# Mutations in a minibinder against a PadR N-terminal domain-containing protein

Target, a PadR-type transcription regulator from Bacillota: MPREQFQNLTEPMYYILISLIEERCGVDIMASVEEISKGRVKVGPGTLYALLGRFEKEGIIRETEVVGRKRSYIITNKGLEILKDEYNRLILLVEDGKSFLGGYNNGIGK

Starting binder, 66 residues: PTKKEILKEFYDIAEELAKRNGLEVPEGEEPSLFSVAGDIHRNLNEKDKEELFKIMDIYWEKLQKQ

The site on the target comprises the helical residues Gly26, Val27, Met30, Pro45, Gly46, Thr47, Tyr49 and Ala50, the strand residues Glu63 and Tyr73, and the loop residues Gly44, Arg69, Lys70 and Arg71. The binder meets it with helix 2, which includes Phe34, His41 and Arg42, and helix 3, which includes Phe53, Met56, Asp57 and Trp60.

All structures here are predicted, and every binding outcome is computed from their interfaces, not measured. Mutations are always in the binder. Each mutant is made from and compared with the template, the best design so far, which is initially the starting binder.

1. Phe53→His with Met56→Gln causes a large decrease in predicted affinity. His53 still lies against the target's Gly46, Tyr49 and Ala50, while Gln56 keeps methionine's contacts with target Pro45 and Gly46 but loses Tyr49. Both side chains become more polar, which probably suits this largely nonpolar surface poorly, though their effects cannot be separated.

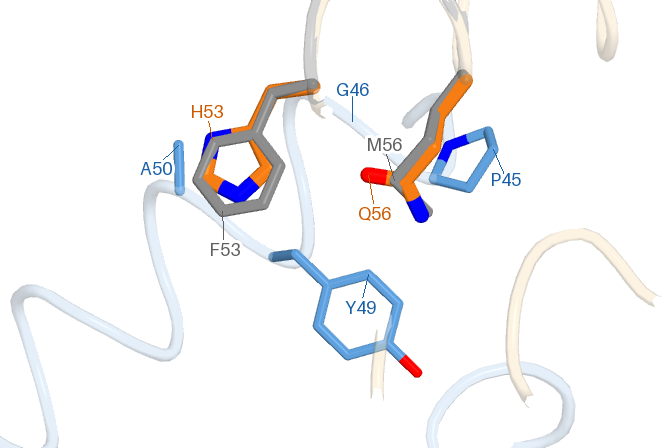
Phe53→His and Met56→Gln, with old side chains in gray, new ones in orange, and target Pro45, Gly46, Tyr49 and Ala50 in blue. Here and below, any dashes link polar atoms that lie close in one sampled model; a bond that most other predictions lack is treated as absent in the text.

2. With Glu29→Leu and Asp57→Ser, predicted affinity decreases sharply, and the binder can no longer be placed with confidence. Glu29, in a loop, has no stable target contact in the template. Asp57, by contrast, hydrogen-bonds to the backbone of target Gly46 and Thr47 and to the Thr47 side chain. Losing that carboxylate is the likelier cause, since serine is shorter and uncharged.

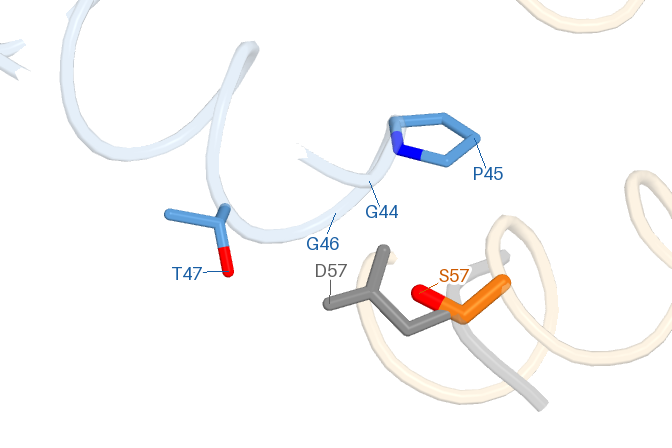
Asp57→Ser beside target Gly44, Pro45, Gly46 and Thr47.

3. Arg42→Asp leaves predicted affinity about the same. Arginine forms salt bridges with the target's Glu56 and Glu63 but sits near the like charge of its Arg71. Aspartate gives up those bridges and pairs with Arg71, and the backbone of binder Gly38 gains a hydrogen bond to target Tyr49. On this patch of mixed charge, gains and losses seem to cancel.

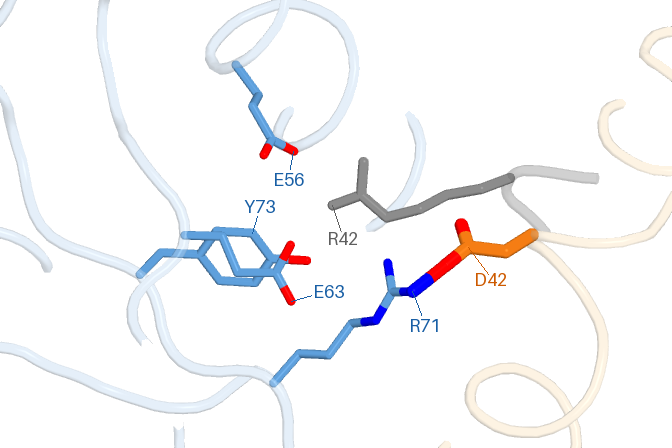
Arg42→Asp among target Glu56, Glu63, Arg71 and Tyr73.

4. Glu29→Lys has no appreciable effect on predicted affinity. A loop position with no lasting contact now puts a positive charge near target Arg69. Any repulsion appears weak, perhaps because both flexible side chains can move apart.

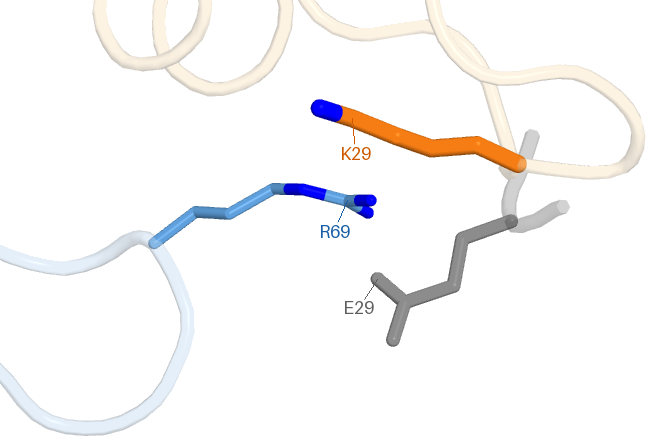
Glu29→Lys near target Arg69, with the old binder laid onto the new pose.

5. His41→Glu increases predicted affinity, and this mutant becomes the template. Glutamate keeps histidine's packing against target Tyr49 and adds a salt bridge to target Arg71. The Gly38 backbone bond to Tyr49 also appears, but it brought no net gain in mutant 3. The likelier explanation is the charge pair, gained here without sacrificing an existing contact.

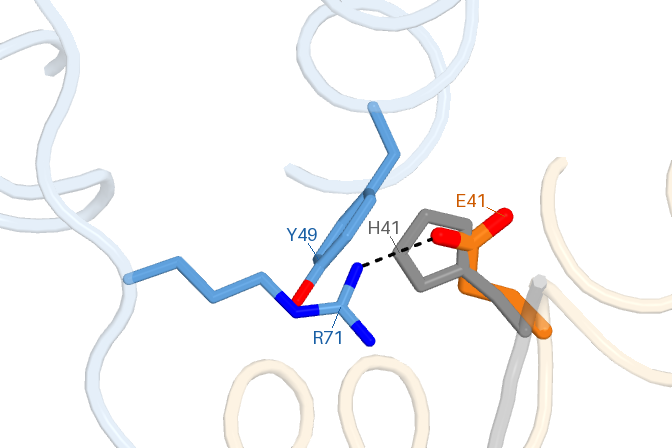
His41→Glu beside target Tyr49 and Arg71.

6. Pro31→Ala and Asp57→Glu together decrease predicted affinity steeply. Position 31 only grazes target Arg69 with either residue. Glu57 still reaches the target's Gly44 and Thr47 backbone but loses Gly46 and the Thr47 side chain. Binder Phe34, Gly38 and Trp60 each lose a contact too. The charge is unchanged, so the extra methylene may spoil a close fit, although removing the loop proline could contribute.

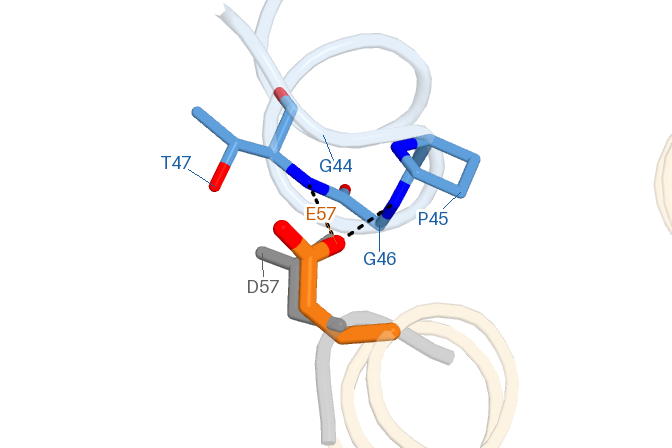
Asp57→Glu beside target Gly44, Pro45, Gly46 and Thr47.

7. Combining Pro26→Lys, Gly38→Asp and Arg42→Asp increases predicted affinity, and all three enter the template. Binder position 26 makes no consistent contact before or after. Gly38 offers only backbone hydrogen bonds, whereas Asp38 packs against target Tyr49 and Arg71 and hydrogen-bonds to Tyr49 and the Arg71 backbone. Asp42 trades bridges to target Glu56 and Glu63 for one to Arg71, leaving it near Glu63's like charge. Binder Phe34 loses touch with target Leu48. Asp38's added contacts are a plausible source of the gain, but that mutation is not tested alone.

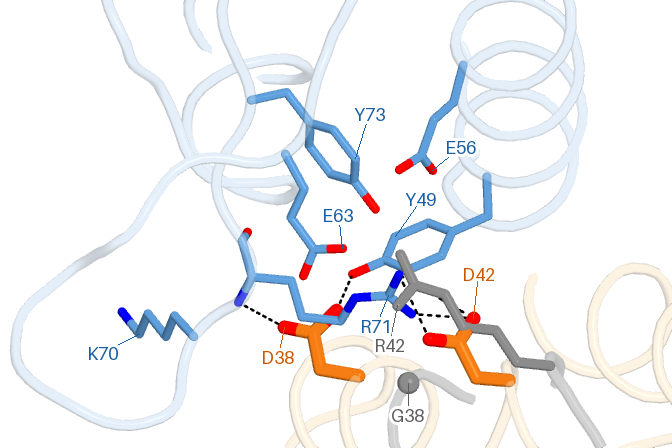
Gly38→Asp and Arg42→Asp with target Tyr49, Glu56, Glu63, Lys70, Arg71 and Tyr73.

8. Phe34→Trp with Phe53→Ser brings a large decrease in predicted affinity. The bulkier Trp34 picks up the target's Leu48 and Leu52 but leaves its Val27 and Met30. Ser53 touches only target Gly46, giving up Tyr49 and Ala50. One hydrophobic contact shifts while another shrinks, and either could account for the loss.

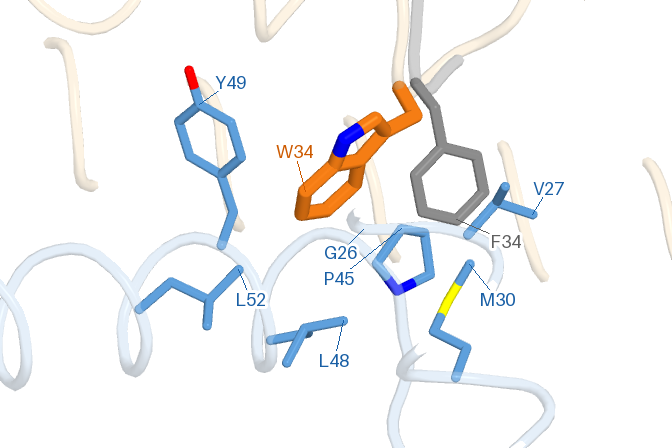
Phe34→Trp against target Gly26, Val27, Met30, Pro45, Leu48, Tyr49 and Leu52.

9. Predicted affinity decreases with Phe53→Gln alone. Glutamine still reaches target Gly46 and Ala50 but not Tyr49. Glycine and alanine leave a shallow surface beside that tyrosine, which a flat ring probably covers better than a flexible polar chain.

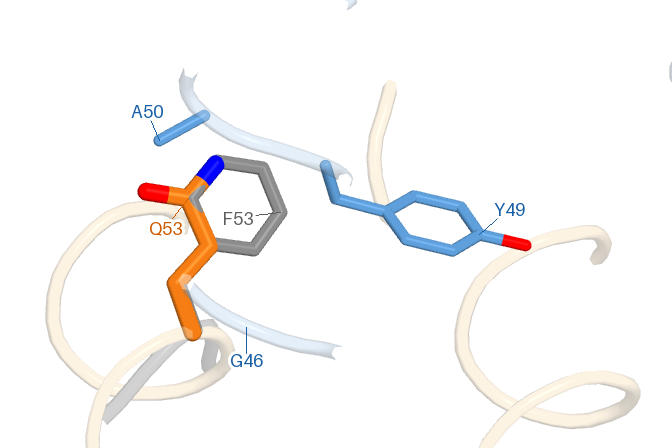
Phe53→Gln over target Gly46, Tyr49 and Ala50.

10. Phe34→Met holds predicted affinity roughly level, and the template keeps phenylalanine. Methionine contacts the same target residues: Gly26, Val27, Met30, Pro45 and Tyr49. Elsewhere, binder Asp38 loses its bond to the target Arg71 backbone and binder Met56 its contact with Tyr49. Position 34 seems to need hydrophobic bulk that fits, with or without a ring.

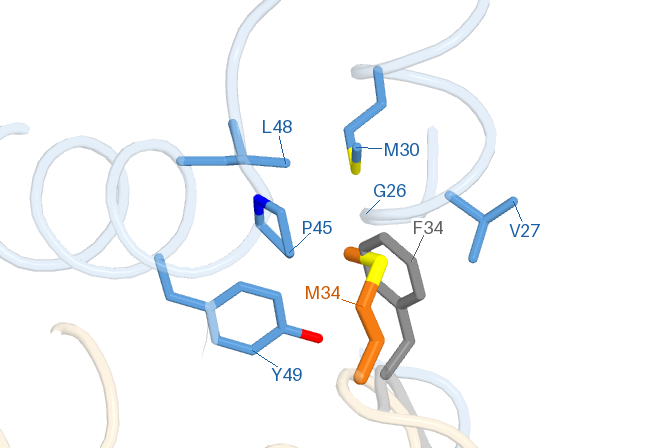
Phe34→Met against target Gly26, Val27, Met30, Pro45, Leu48 and Tyr49.

11. For Leu33→Thr with Asp42→Asn, predicted affinity decreases. Either residue at 33 just brushes target Pro45. Asn42 replaces the salt bridge to target Arg71 with a hydrogen bond, and binder Asp38 loses its bond to that residue's backbone, while binder Phe34 regains target Leu48. A weaker hold on Arg71 may be responsible, but threonine is also less favorable in a helix than leucine.

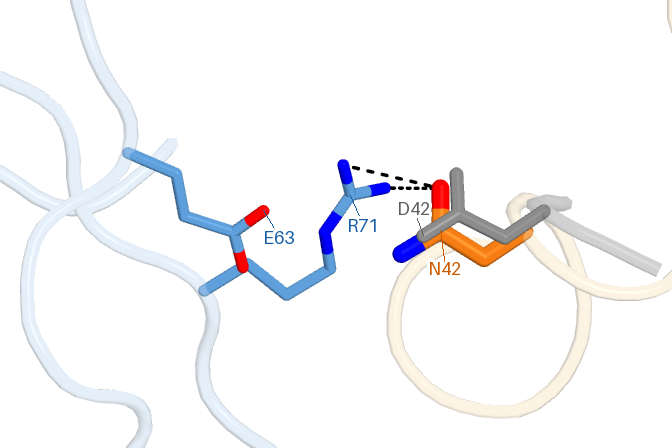
Asp42→Asn near target Glu63 and Arg71.

12. Glu41→Gln, Met56→Lys and Asp57→Asn produce a large decrease in predicted affinity, with no reliable model of the complex. The mutations remove the charge that pairs Glu41 with target Arg71, put a charge where methionine covers target Pro45, Gly46 and Tyr49, and neutralize the group bonded to target Gly46 and Thr47. Any of these could be damaging.

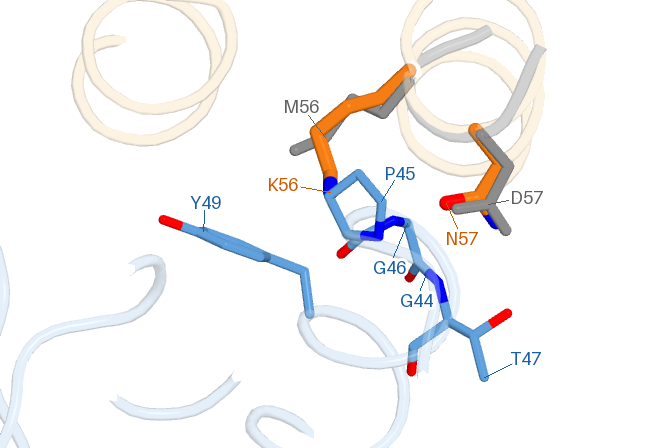
Asp57→Asn and Met56→Lys near target Gly44, Pro45, Gly46, Thr47 and Tyr49, with the mutant laid onto the earlier design's pose.

13. Asp42→Ser with Phe53→Lys decreases predicted affinity greatly. Ser42 loses the bridge to target Arg71 and finds no regular partner. Lys53 still spans target Gly46, Tyr49 and Ala50, but as a narrow, charged chain that is probably a poor substitute for the ring. Both mutations may contribute.

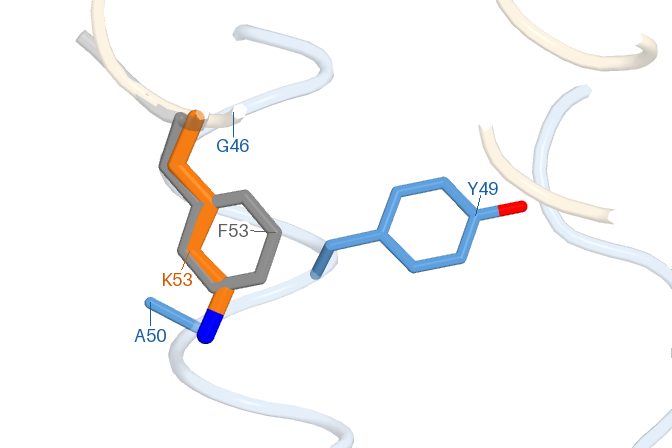
Phe53→Lys over target Gly46, Tyr49 and Ala50.

14. Glu27→Lys with Phe53→Tyr increases predicted affinity, making this the new template. Binder position 27 stays free of persistent target contacts, and Tyr53 covers target Gly46, Tyr49 and Ala50 just as phenylalanine does. The ring is preserved, but the contacts do not explain the gain or show which mutation supplies it.

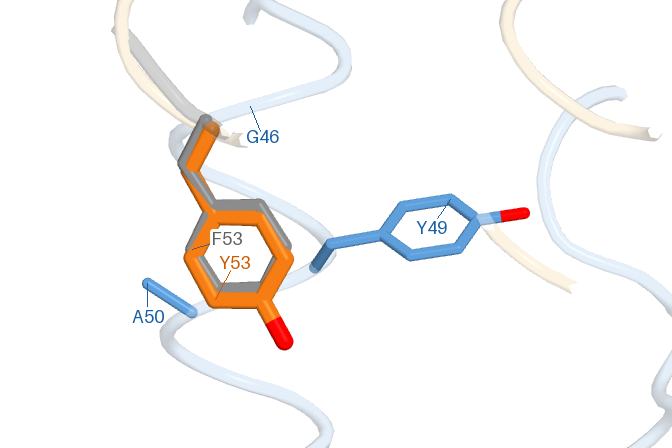
Phe53→Tyr over target Gly46, Tyr49 and Ala50.

15. Tyr53→Leu causes predicted affinity to decrease sharply. Leucine touches the same three target residues as tyrosine. Binder Asp38 stops packing against target Tyr49, while binder Trp60 gains target Gly44. Because leucine is nonpolar, this single mutation suggests that hydrophobicity is not enough at 53 and that the broad, flat ring matters.

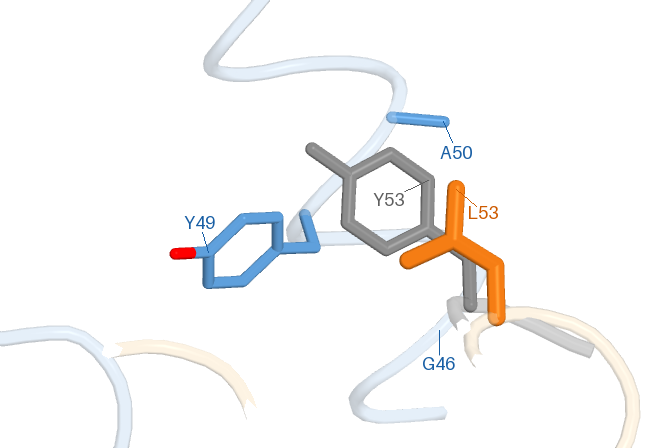
Tyr53→Leu over target Gly46, Tyr49 and Ala50.

16. Ser35→Thr makes little difference to predicted affinity and is not retained. Serine's marginal contact with target Arg69 disappears, as does the salt bridge from binder Asp39 to that arginine. This suggests that Arg69 contributes little.

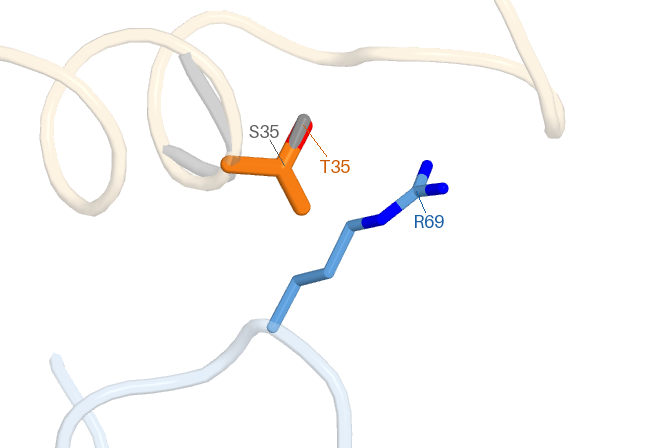
Ser35→Thr near target Arg69.

17. With Asp42→Arg and Asn43→Asp, predicted affinity is essentially unchanged, and so is the template. Arg42 recovers its bridges to target Glu56 and Glu63 and packs against target Arg71 despite their like charges. The backbone of binder Asp38 gains a hydrogen bond to Arg71, and neither residue at 43 engages the target consistently. As in mutant 3, either charge seems to find a partner from position 42.

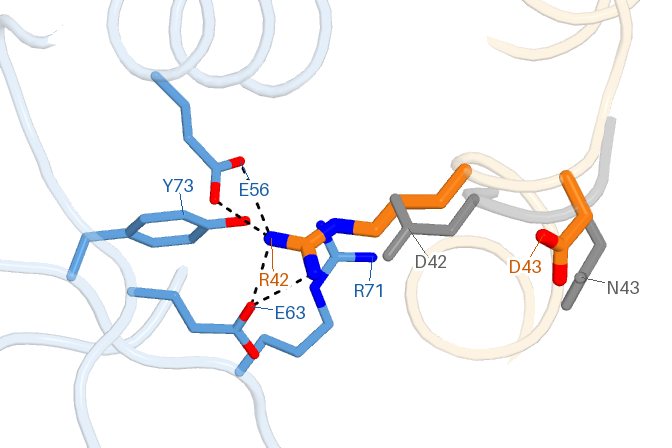
Asp42→Arg and Asn43→Asp with target Glu56, Glu63, Arg71 and Tyr73.

The best design is mutant 14, carrying Pro26→Lys, Glu27→Lys, Gly38→Asp, His41→Glu, Arg42→Asp and Phe53→Tyr. Its interface is modelled with confidence, and its predicted affinity is far above that of the starting binder.

Final sequence: PTKKEILKEFYDIAEELAKRNGLEVKKGEEPSLFSVADDIEDNLNEKDKEELYKIMDIYWEKLQKQ

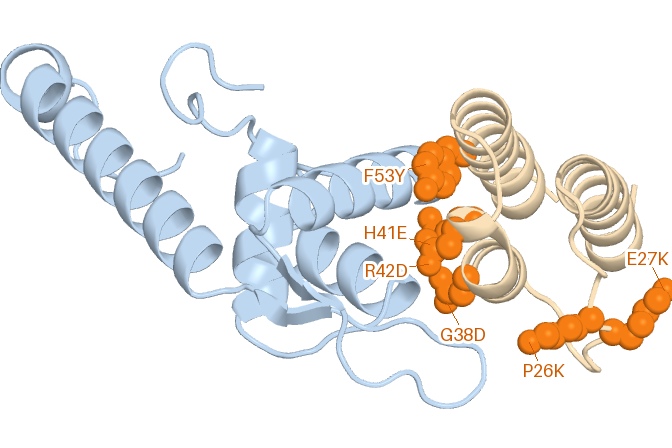
The final complex, with the target in pale blue, the binder in pale orange, and side chains that differ from the start as orange spheres.

The predictions favor a binder that covers the target's surface around Pro45, Gly46 and Tyr49 with hydrophobic side chains. Binder position 53 does best with tyrosine or phenylalanine, while 34 accepts phenylalanine or methionine. Ala37, Met56 and Trp60 complete this packing, though none is varied alone. Binder Asp57 supplies a short carboxylate to the target's Gly46 and Thr47 backbone. Every mutant that replaces it fares far worse, although each carries other mutations too.

Around target Arg71, the predictions favor acidic binder residues: glutamate at 41 has the clearest support, and aspartate at 38 belongs to an improved combination. Position 42 takes aspartate or arginine, and contacts with target Arg69 appear dispensable. The predictions argue against leucine or glutamine at 53 and, less directly, against other small or polar replacements there, polar residues at 56, neutral residues at 42, and any change in the length or charge of Asp57.